# Designing a minibinder against a barstar family protein

The target was a barstar family protein from Desulfovibrio, possibly a single domain of it. Its binding site combined hydrophobic strand residues with neighbouring loops and charged side chains.

Target sequence: MKIENLFRFIRHPKKIPNISSILFCYIPKNIISADELFHSLNQQLNLQVFGGNWDALMDTLCDFEDVKEKYIIIMHETTSMNNNILFYYLSCLMAAALTWKKYSNKHIFLPIFSENDKEKIIKILYSDKLQRRFEIICNDLHLNE

Starting binder, 71 residues: MSEDAKKLLKKIDSGEEITYEEVESFIKKHGLKDFKKALKSLKSNNESILFFFISVFEVAYDNGYDISDIN

This is the structural model for those sequences.
């Protein structure tokens, strides 16, 4: 399994109306800081309050405890977040995407980014540190093929 | 539901890859009215359902369809 297959890249990210069984979250271009990102995710995904750090975000996205929708989409406009923020955020999204591949009977989770960000995001995903985490999580979930 | 929609739904439910062009042909022929029915009739737990959902909105944007009517 390739790490980039956990993500989808589209030409024109835009707000889409919620449909029964699909929880839709839209991260606009003007989100720059981690705090803005955490606030937006909390509001749109109806998440429980968490401590406002990357480990707490990862735990929350890997749990979706109070989310009853089967399908969960986080869609992003062309991002204004810097590479340091993107590194930690993509690590959280990767962990969540791998978790729900294992437990797909409960949720199907898909992070979506703009094609404008594809090359940058793939470069970050293939960094040594993120690749090591990807392999560790895949091994822990027994997802290696 | 049309026969063309049923064929596409079977492909999605089997987890087969679907293309933008397949979704585009479906939308150009049937419009968006069959989309909500199609989505609700899907029973499998696979990513092809999400790809279908997202591809419909990509096609609608590219072709100028009004997506506000997709309830």
């Amino acid at each position: 399994m390739k790490i980039e297959n956990l993500f989808r890249f589209i030409r024109h990210p835009k707000k889409i109306p919620n449909i029964s069984s699909i929880l839709f979250c839209y991260i606009p271009k003007n989100i720059i800081s981690a705090d803005e990102l955490f606030h937006s995710l909390n509001q749109q995904l109806n998440l429980q309050v968490f401590g406002g750090n990357w480990d707490a975000l990862m735990d929350t996205l890997c749990d979706f405890e109070d989310v009853k929708e089967k399908y969960i989409i986080i869609m992003h406009e062309t991002t204004s977040m810097n590479n340091n923020i993107l590194f930690y955020y993509l690590s959280c999204l990767m962990a969540a995407a791998l978790t729900w591949k294992k437990y797909s009977n409960k949720h199907i989770f898909l992070p979506i980014f703009s094609e404008n960000d594809k090359e940058k995001i793939i470069k970050i995903l293939y960094s040594d540190k993120l690749q090591r985490r990807f392999e560790i999580i895949c091994n822990d979930l027994h997802l290696n093929e | 539901m049309s026969e063309d929609a049923k064929k596409l739904l079977k492909k999605i439910d089997s987890g087969e890859e679907i293309t933008y062009e397949e979704v585009e042909s479906f939308i150009k022929k049937h419009g968006l009215k069959d989309f909500k029915k199609a989505l609700k009739s899907l029973k499998s737990n696979n990513e092809s359902i999400l790809f279908f959902f997202i591809s419909v909105f990509e096609v609608a944007y590219d072709n100028g369809y009004d997506i506000s009517d997709i309830n």

The binder initially laid its fourth helix across target Ile10, Ile22, Ile73 and Leu110, with salt bridges to target Arg8, Arg11 and Lys101. All structures and binding effects here were computed, not measured. Each design was built on, and compared with, the best so far, called the reference.

## Leu50 to Ala

Binder Leu50, in helix 4, packed against target Tyr71, Ile73, Ile108 and Leu110. Modelled with the target, the variant was seemingly a stronger binder and became the reference. Alanine touched only Tyr71, but the binder shifted, bringing its Glu17 against target Arg8 and its Tyr20 against Arg11. The smaller side chain probably let the helix settle differently.

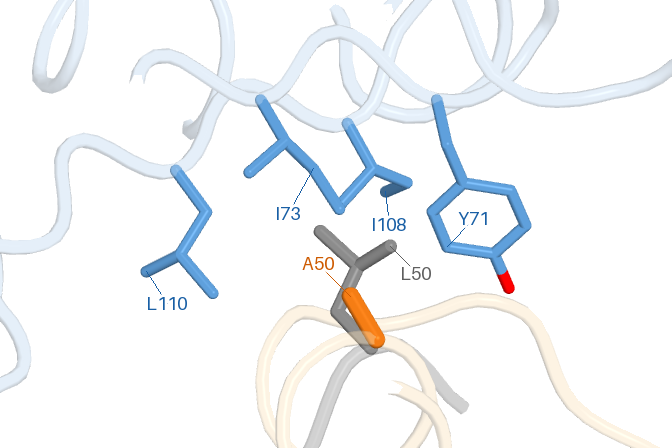
Leu50 to Ala beside target Tyr71, Ile73, Ile108 and Leu110, with the old side chain gray, the new one orange and target residues blue. Only one of the repeated predictions is pictured each time, with dashes for its possible hydrogen bonds; the discussion ignores those that don't recur across predictions.

## Glu47 to Asp

Binder Glu47, in helix 4, formed a salt bridge with target Lys101 and lay against Ile108 and Leu110. The prediction was a large regression from the reference. No reliable binding arrangement emerged. Aspartate keeps the charge but is a carbon shorter, so reach may have mattered.

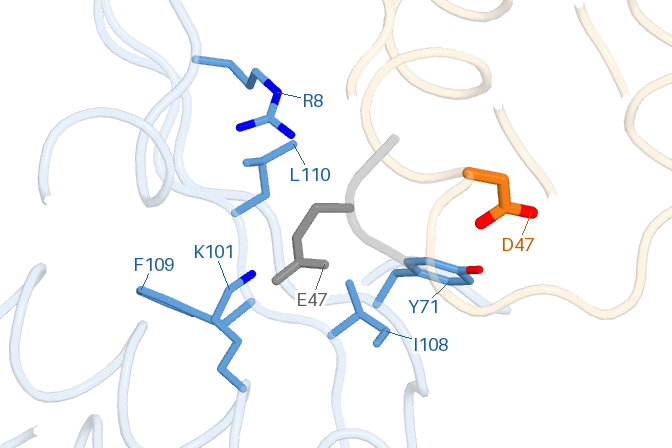
Glu47 to Asp, overlaid near target Arg8, Lys101, Ile108 and Leu110.

## Tyr61 to Asp

Binder Tyr61, in helix 4, rested against target Lys14. With aspartate there, binding was expected to weaken. A salt bridge to Lys14 formed, but binder Glu17 and Tyr20 lost their contacts, which apparently outweighed it.

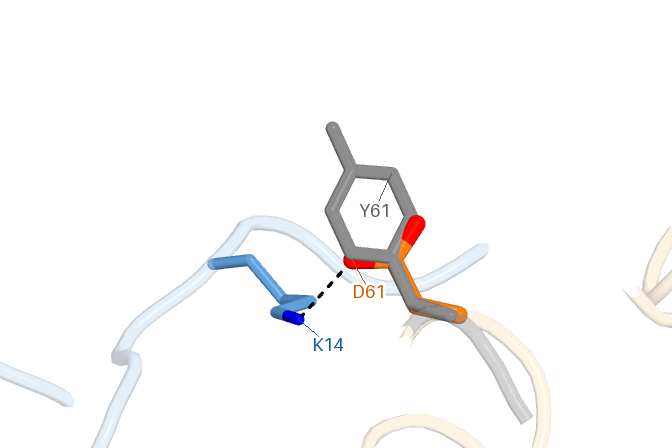
Tyr61 to Asp beside target Lys14.

## Glu58 to Asp

Binder Glu58, in helix 4, hydrogen-bonded to the backbone of target Arg11 and His12. The modelled variant appeared to bind more strongly and became the reference. Aspartate kept those bonds, packed against Ile10, Arg11 and His12, and gained a salt bridge with Lys14. The shorter acid probably fitted this loop more snugly.

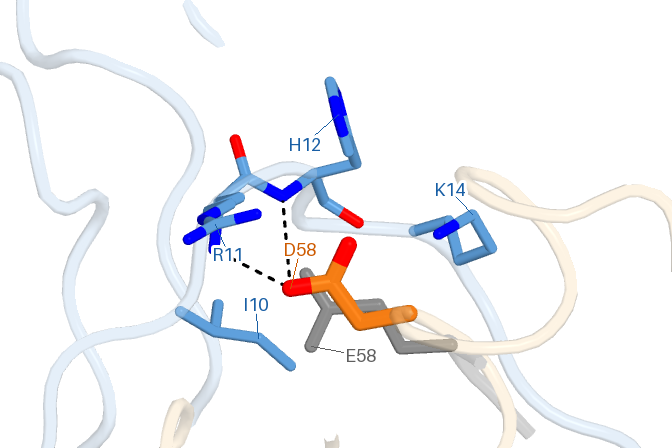
Glu58 to Asp with target Ile10, Arg11, His12 and Lys14.

## Glu22 to Gln and Phe51 to Asp

Binder Glu22, in helix 2, had no stable target contact, while Phe51, in helix 4, packed against target Arg8. Together, the mutations were predicted to fall far below the reference. The binder docked differently, with Asp51 touching target Ile10 and pairing with Arg11, and Gln22 making no lasting contact. This design alone could not separate their effects.

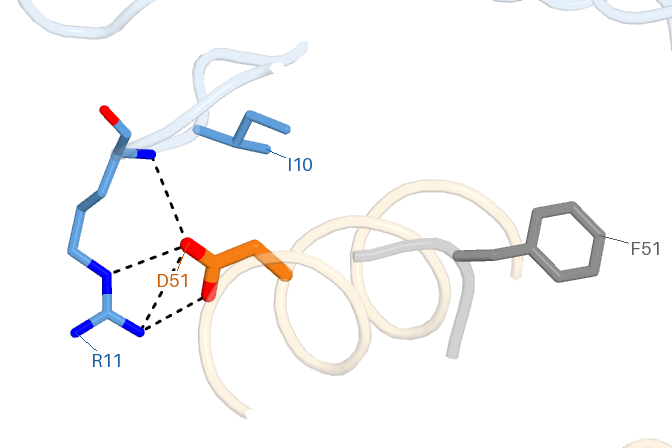
Phe51 to Asp, overlaid near target Ile10 and Arg11.

## Asn46 to Ala

Binder Asn46, in the loop before helix 4, only grazed target Tyr71 and Ile108. This mutation was expected to weaken binding greatly. The binder could not be placed with confidence. Such light contacts explained little, though asparagine may have helped shape the loop.

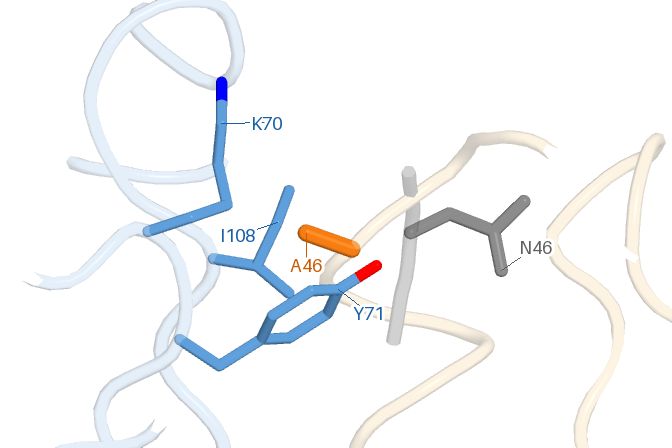
Asn46 to Ala, overlaid near target Lys70, Tyr71 and Ile108.

## Phe51 to Asp

Binder Phe51, which lay against target Arg8, was now changed alone. In the modelled complex, the variant seemed a far weaker binder. It again docked differently, with Asp51 making a salt bridge and a backbone hydrogen bond to target Arg11. This mutation was therefore sufficient for a large loss without Glu22 to Gln. An aromatic ring against Arg8 probably helped orient the helix.

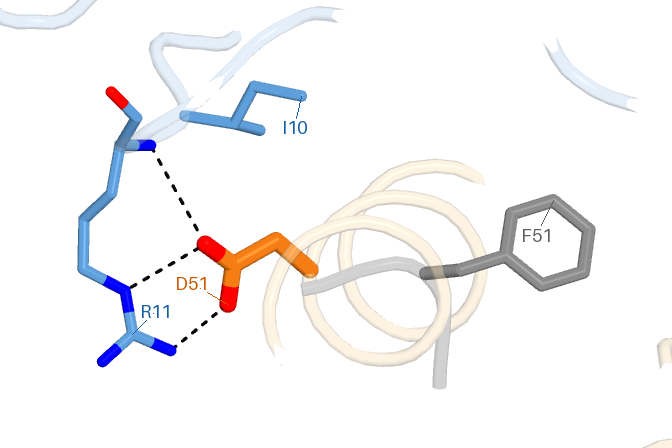
Phe51 to Asp, superimposed beside target Ile10 and Arg11.

## Ser44 to Phe

Binder Ser44, in the loop before helix 4, brushed target Tyr71. The computed result was a steep decline from the reference. No dependable placement was found, perhaps because the loop could not accommodate a bulky ring.

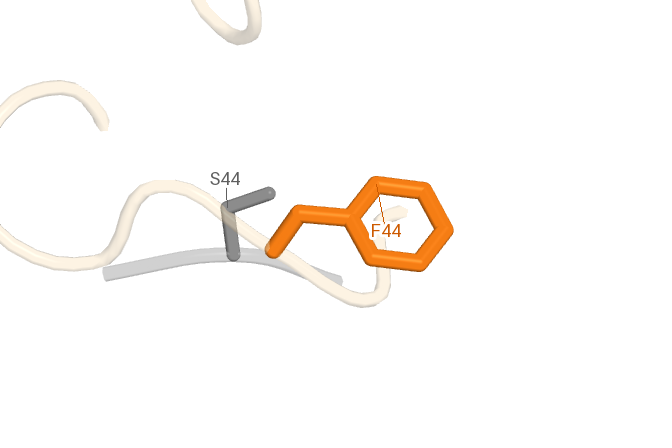
Ser44 to Phe in overlay, with no target residue near enough to draw.

## Ile18 to Glu

Binder Ile18, in the loop before helix 2, made only glancing contact with target Arg8. With glutamate, binding was expected to weaken sharply. The binder's position became uncertain despite the nearby positive charge. Isoleucine may have supported the binder's own hydrophobic packing.

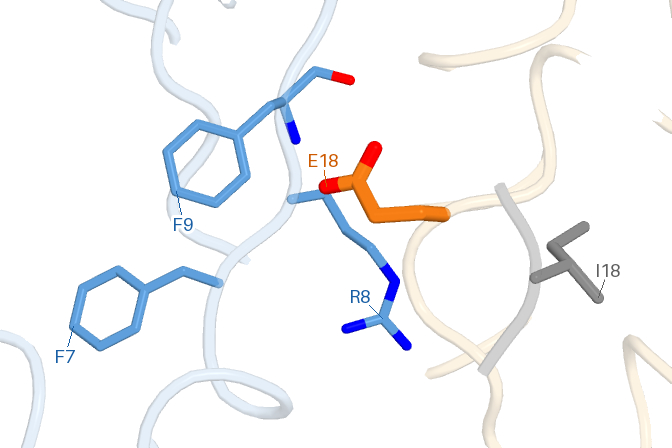
Ile18 to Glu, overlaid near target Phe7, Arg8 and Phe9.

## Lys40 to Glu and Tyr61 to His

Binder Lys40, in helix 3, had no persistent target contact, while Tyr61 packed against target His12 and Lys14. The modelled double variant was seemingly a stronger binder and became the reference. His61 packed against and hydrogen-bonded to His12, while Glu40 made no steady contact. Binder Ile54 gained contact with target Met75, although Asp58 lost its salt bridge. A ring at position 61 may suit this loop, since aspartate fared worse, but neither mutation was tested alone.

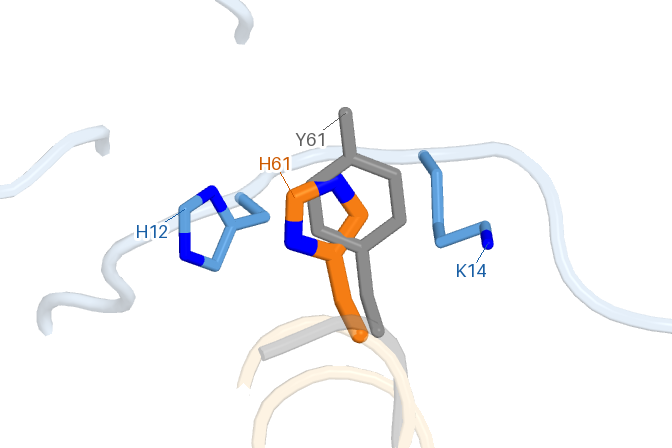
Tyr61 to His beside target His12 and Lys14.

## Phe51 to Asp, with Glu40 and His61 present

Binder Phe51 still packed against target Arg8 in the updated reference. Replacing it gave a large predicted regression. Once more the binder docked differently, with Asp51 pairing with target Arg11. That salt bridge seemingly could not substitute for the ring's packing.

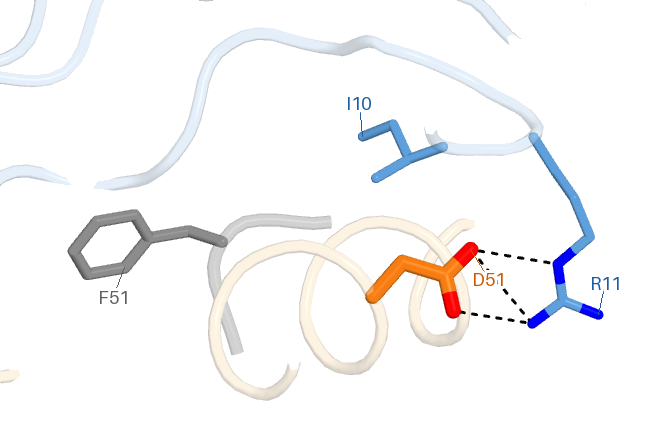
Phe51 to Asp, overlaid with target Ile10 and Arg11 shown.

## Tyr20 to Gln

Binder Tyr20, in helix 2, lay against target Arg11. The mutation was expected to weaken binding. Glutamine still touched Arg11 and hydrogen-bonded to its backbone, but binder Asp58 lost its own bond to that backbone, and His61 its bond to His12. The tyrosine ring probably supported this network better.

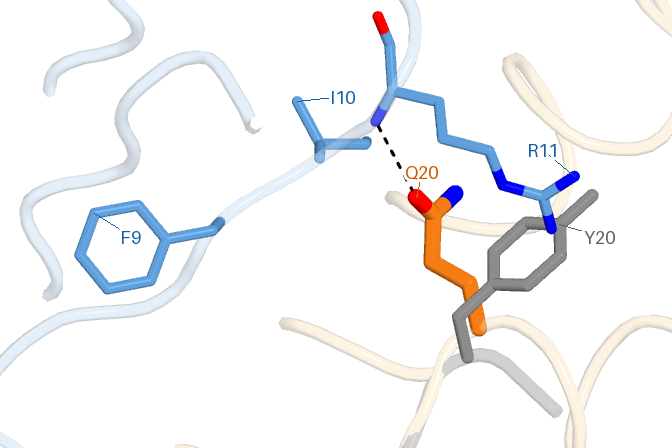
Tyr20 to Gln beside target Phe9, Ile10 and Arg11.

## Ile67 to Val

Binder Ile67, in a loop near the chain's end, had no regular target contact. In the model, the variant appeared to bind more strongly and became the reference. Valine made no lasting contact either, but binder Asn46 gained a backbone hydrogen bond with target Tyr71. Any benefit was presumably indirect.

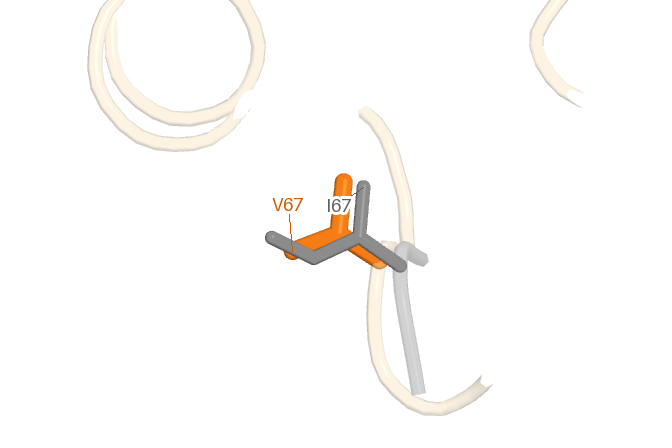
Ile67 to Val, with no target residue within drawing range.

## Lys43 to Ser

Binder Lys43, in the loop after helix 3, did not steadily touch the target. The prediction was a large step down from the reference. Serine did not engage the target either, but binder Asn46 lost its bond with target Tyr71, and Ile54 its packing on Ile10. A change in loop shape was one possible cause.

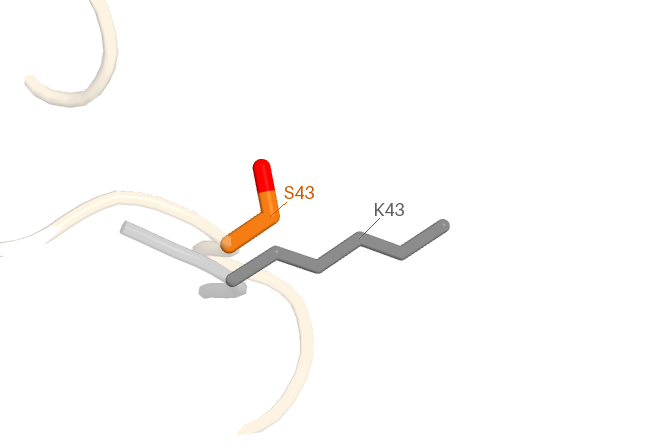
Lys43 to Ser, with no target residue close enough to show.

## Glu47 to Asp, with Val67 present

Binder Glu47 still paired with target Lys101 and packed against Ile108 and Leu110. On shortening it, binding was expected to weaken. This time aspartate formed salt bridges with Arg8 and Lys101, but the packing disappeared and the binder shifted, costing its Glu17, Tyr20 and Glu21 their contacts. Both tests suggested that glutamate's length mattered.

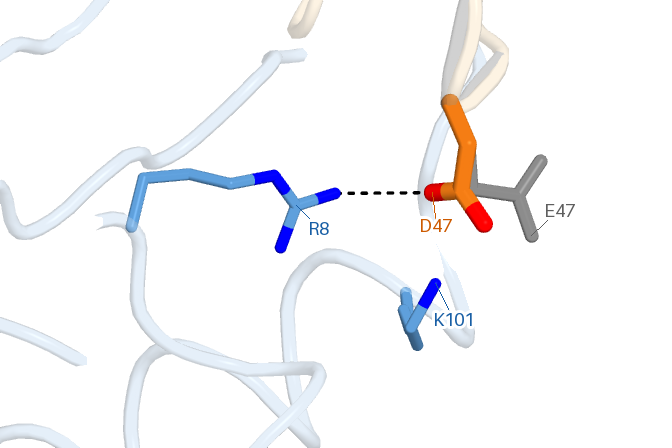
Glu47 to Asp, superimposed near target Arg8 and Lys101.

## Val23 to Ala

Binder Val23, in helix 2, lacked a consistent target contact. The modelled variant was seemingly a far weaker binder. Alanine made no steady contact either, yet binder Asn46, Ile54 and Asp58 lost interactions with target Tyr71, Met75 and Ile10, respectively. The smaller residue may have loosened the binder's core.

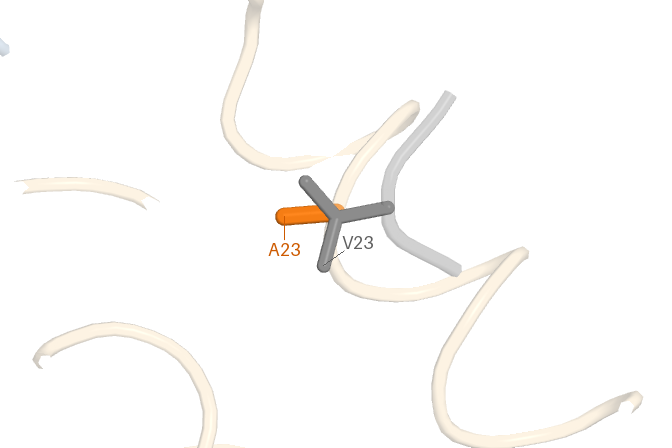
Val23 to Ala, with no target residue near enough to display.

## What the target wants from a binder

The best design combined Lys40 to Glu, Leu50 to Ala, Glu58 to Asp, Tyr61 to His and Ile67 to Val. It was predicted to bind far better than the starting design, with a confidently modelled interface.

Final sequence: MSEDAKKLLKKIDSGEEITYEEVESFIKKHGLKDFKKALESLKSNNESIAFFFISVFDVAHDNGYDVSDIN

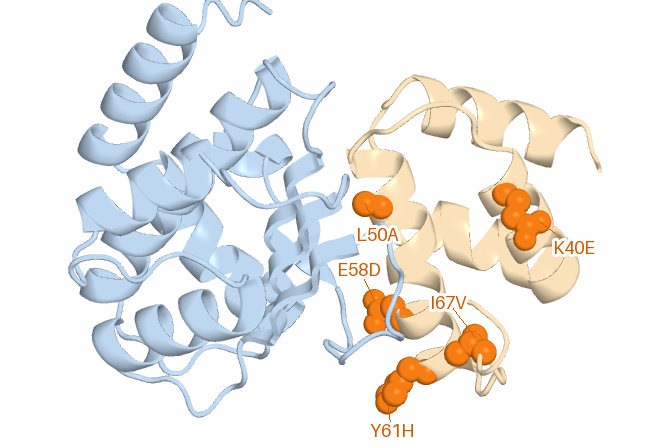
The final complex, with the target pale blue, the binder pale orange and side chains that differ from the start as orange spheres.

Helix 4 carried most of the interface. Binder Phe53, Ile54 and Phe57, never varied, covered a hydrophobic patch including target Ile10, Ile16, Ile19 and Ile22. Around them, the predictions favored a small residue at binder position 50, a long acid at 47 for target Lys101, and a short acid at 58 for the backbone of Arg11 and His12. They also favored aromatic rings at binder positions 51 and 20, against target Arg8 and Arg11, and a ring at 61 beside His12.

The predictions argued against trading those rings for polar chains or acids, even where new salt bridges formed. They also favored retaining binder Ile18, Val23, Lys43, Ser44 and Asn46, where the mutations tried brought large computed losses although these residues had little or no target contact.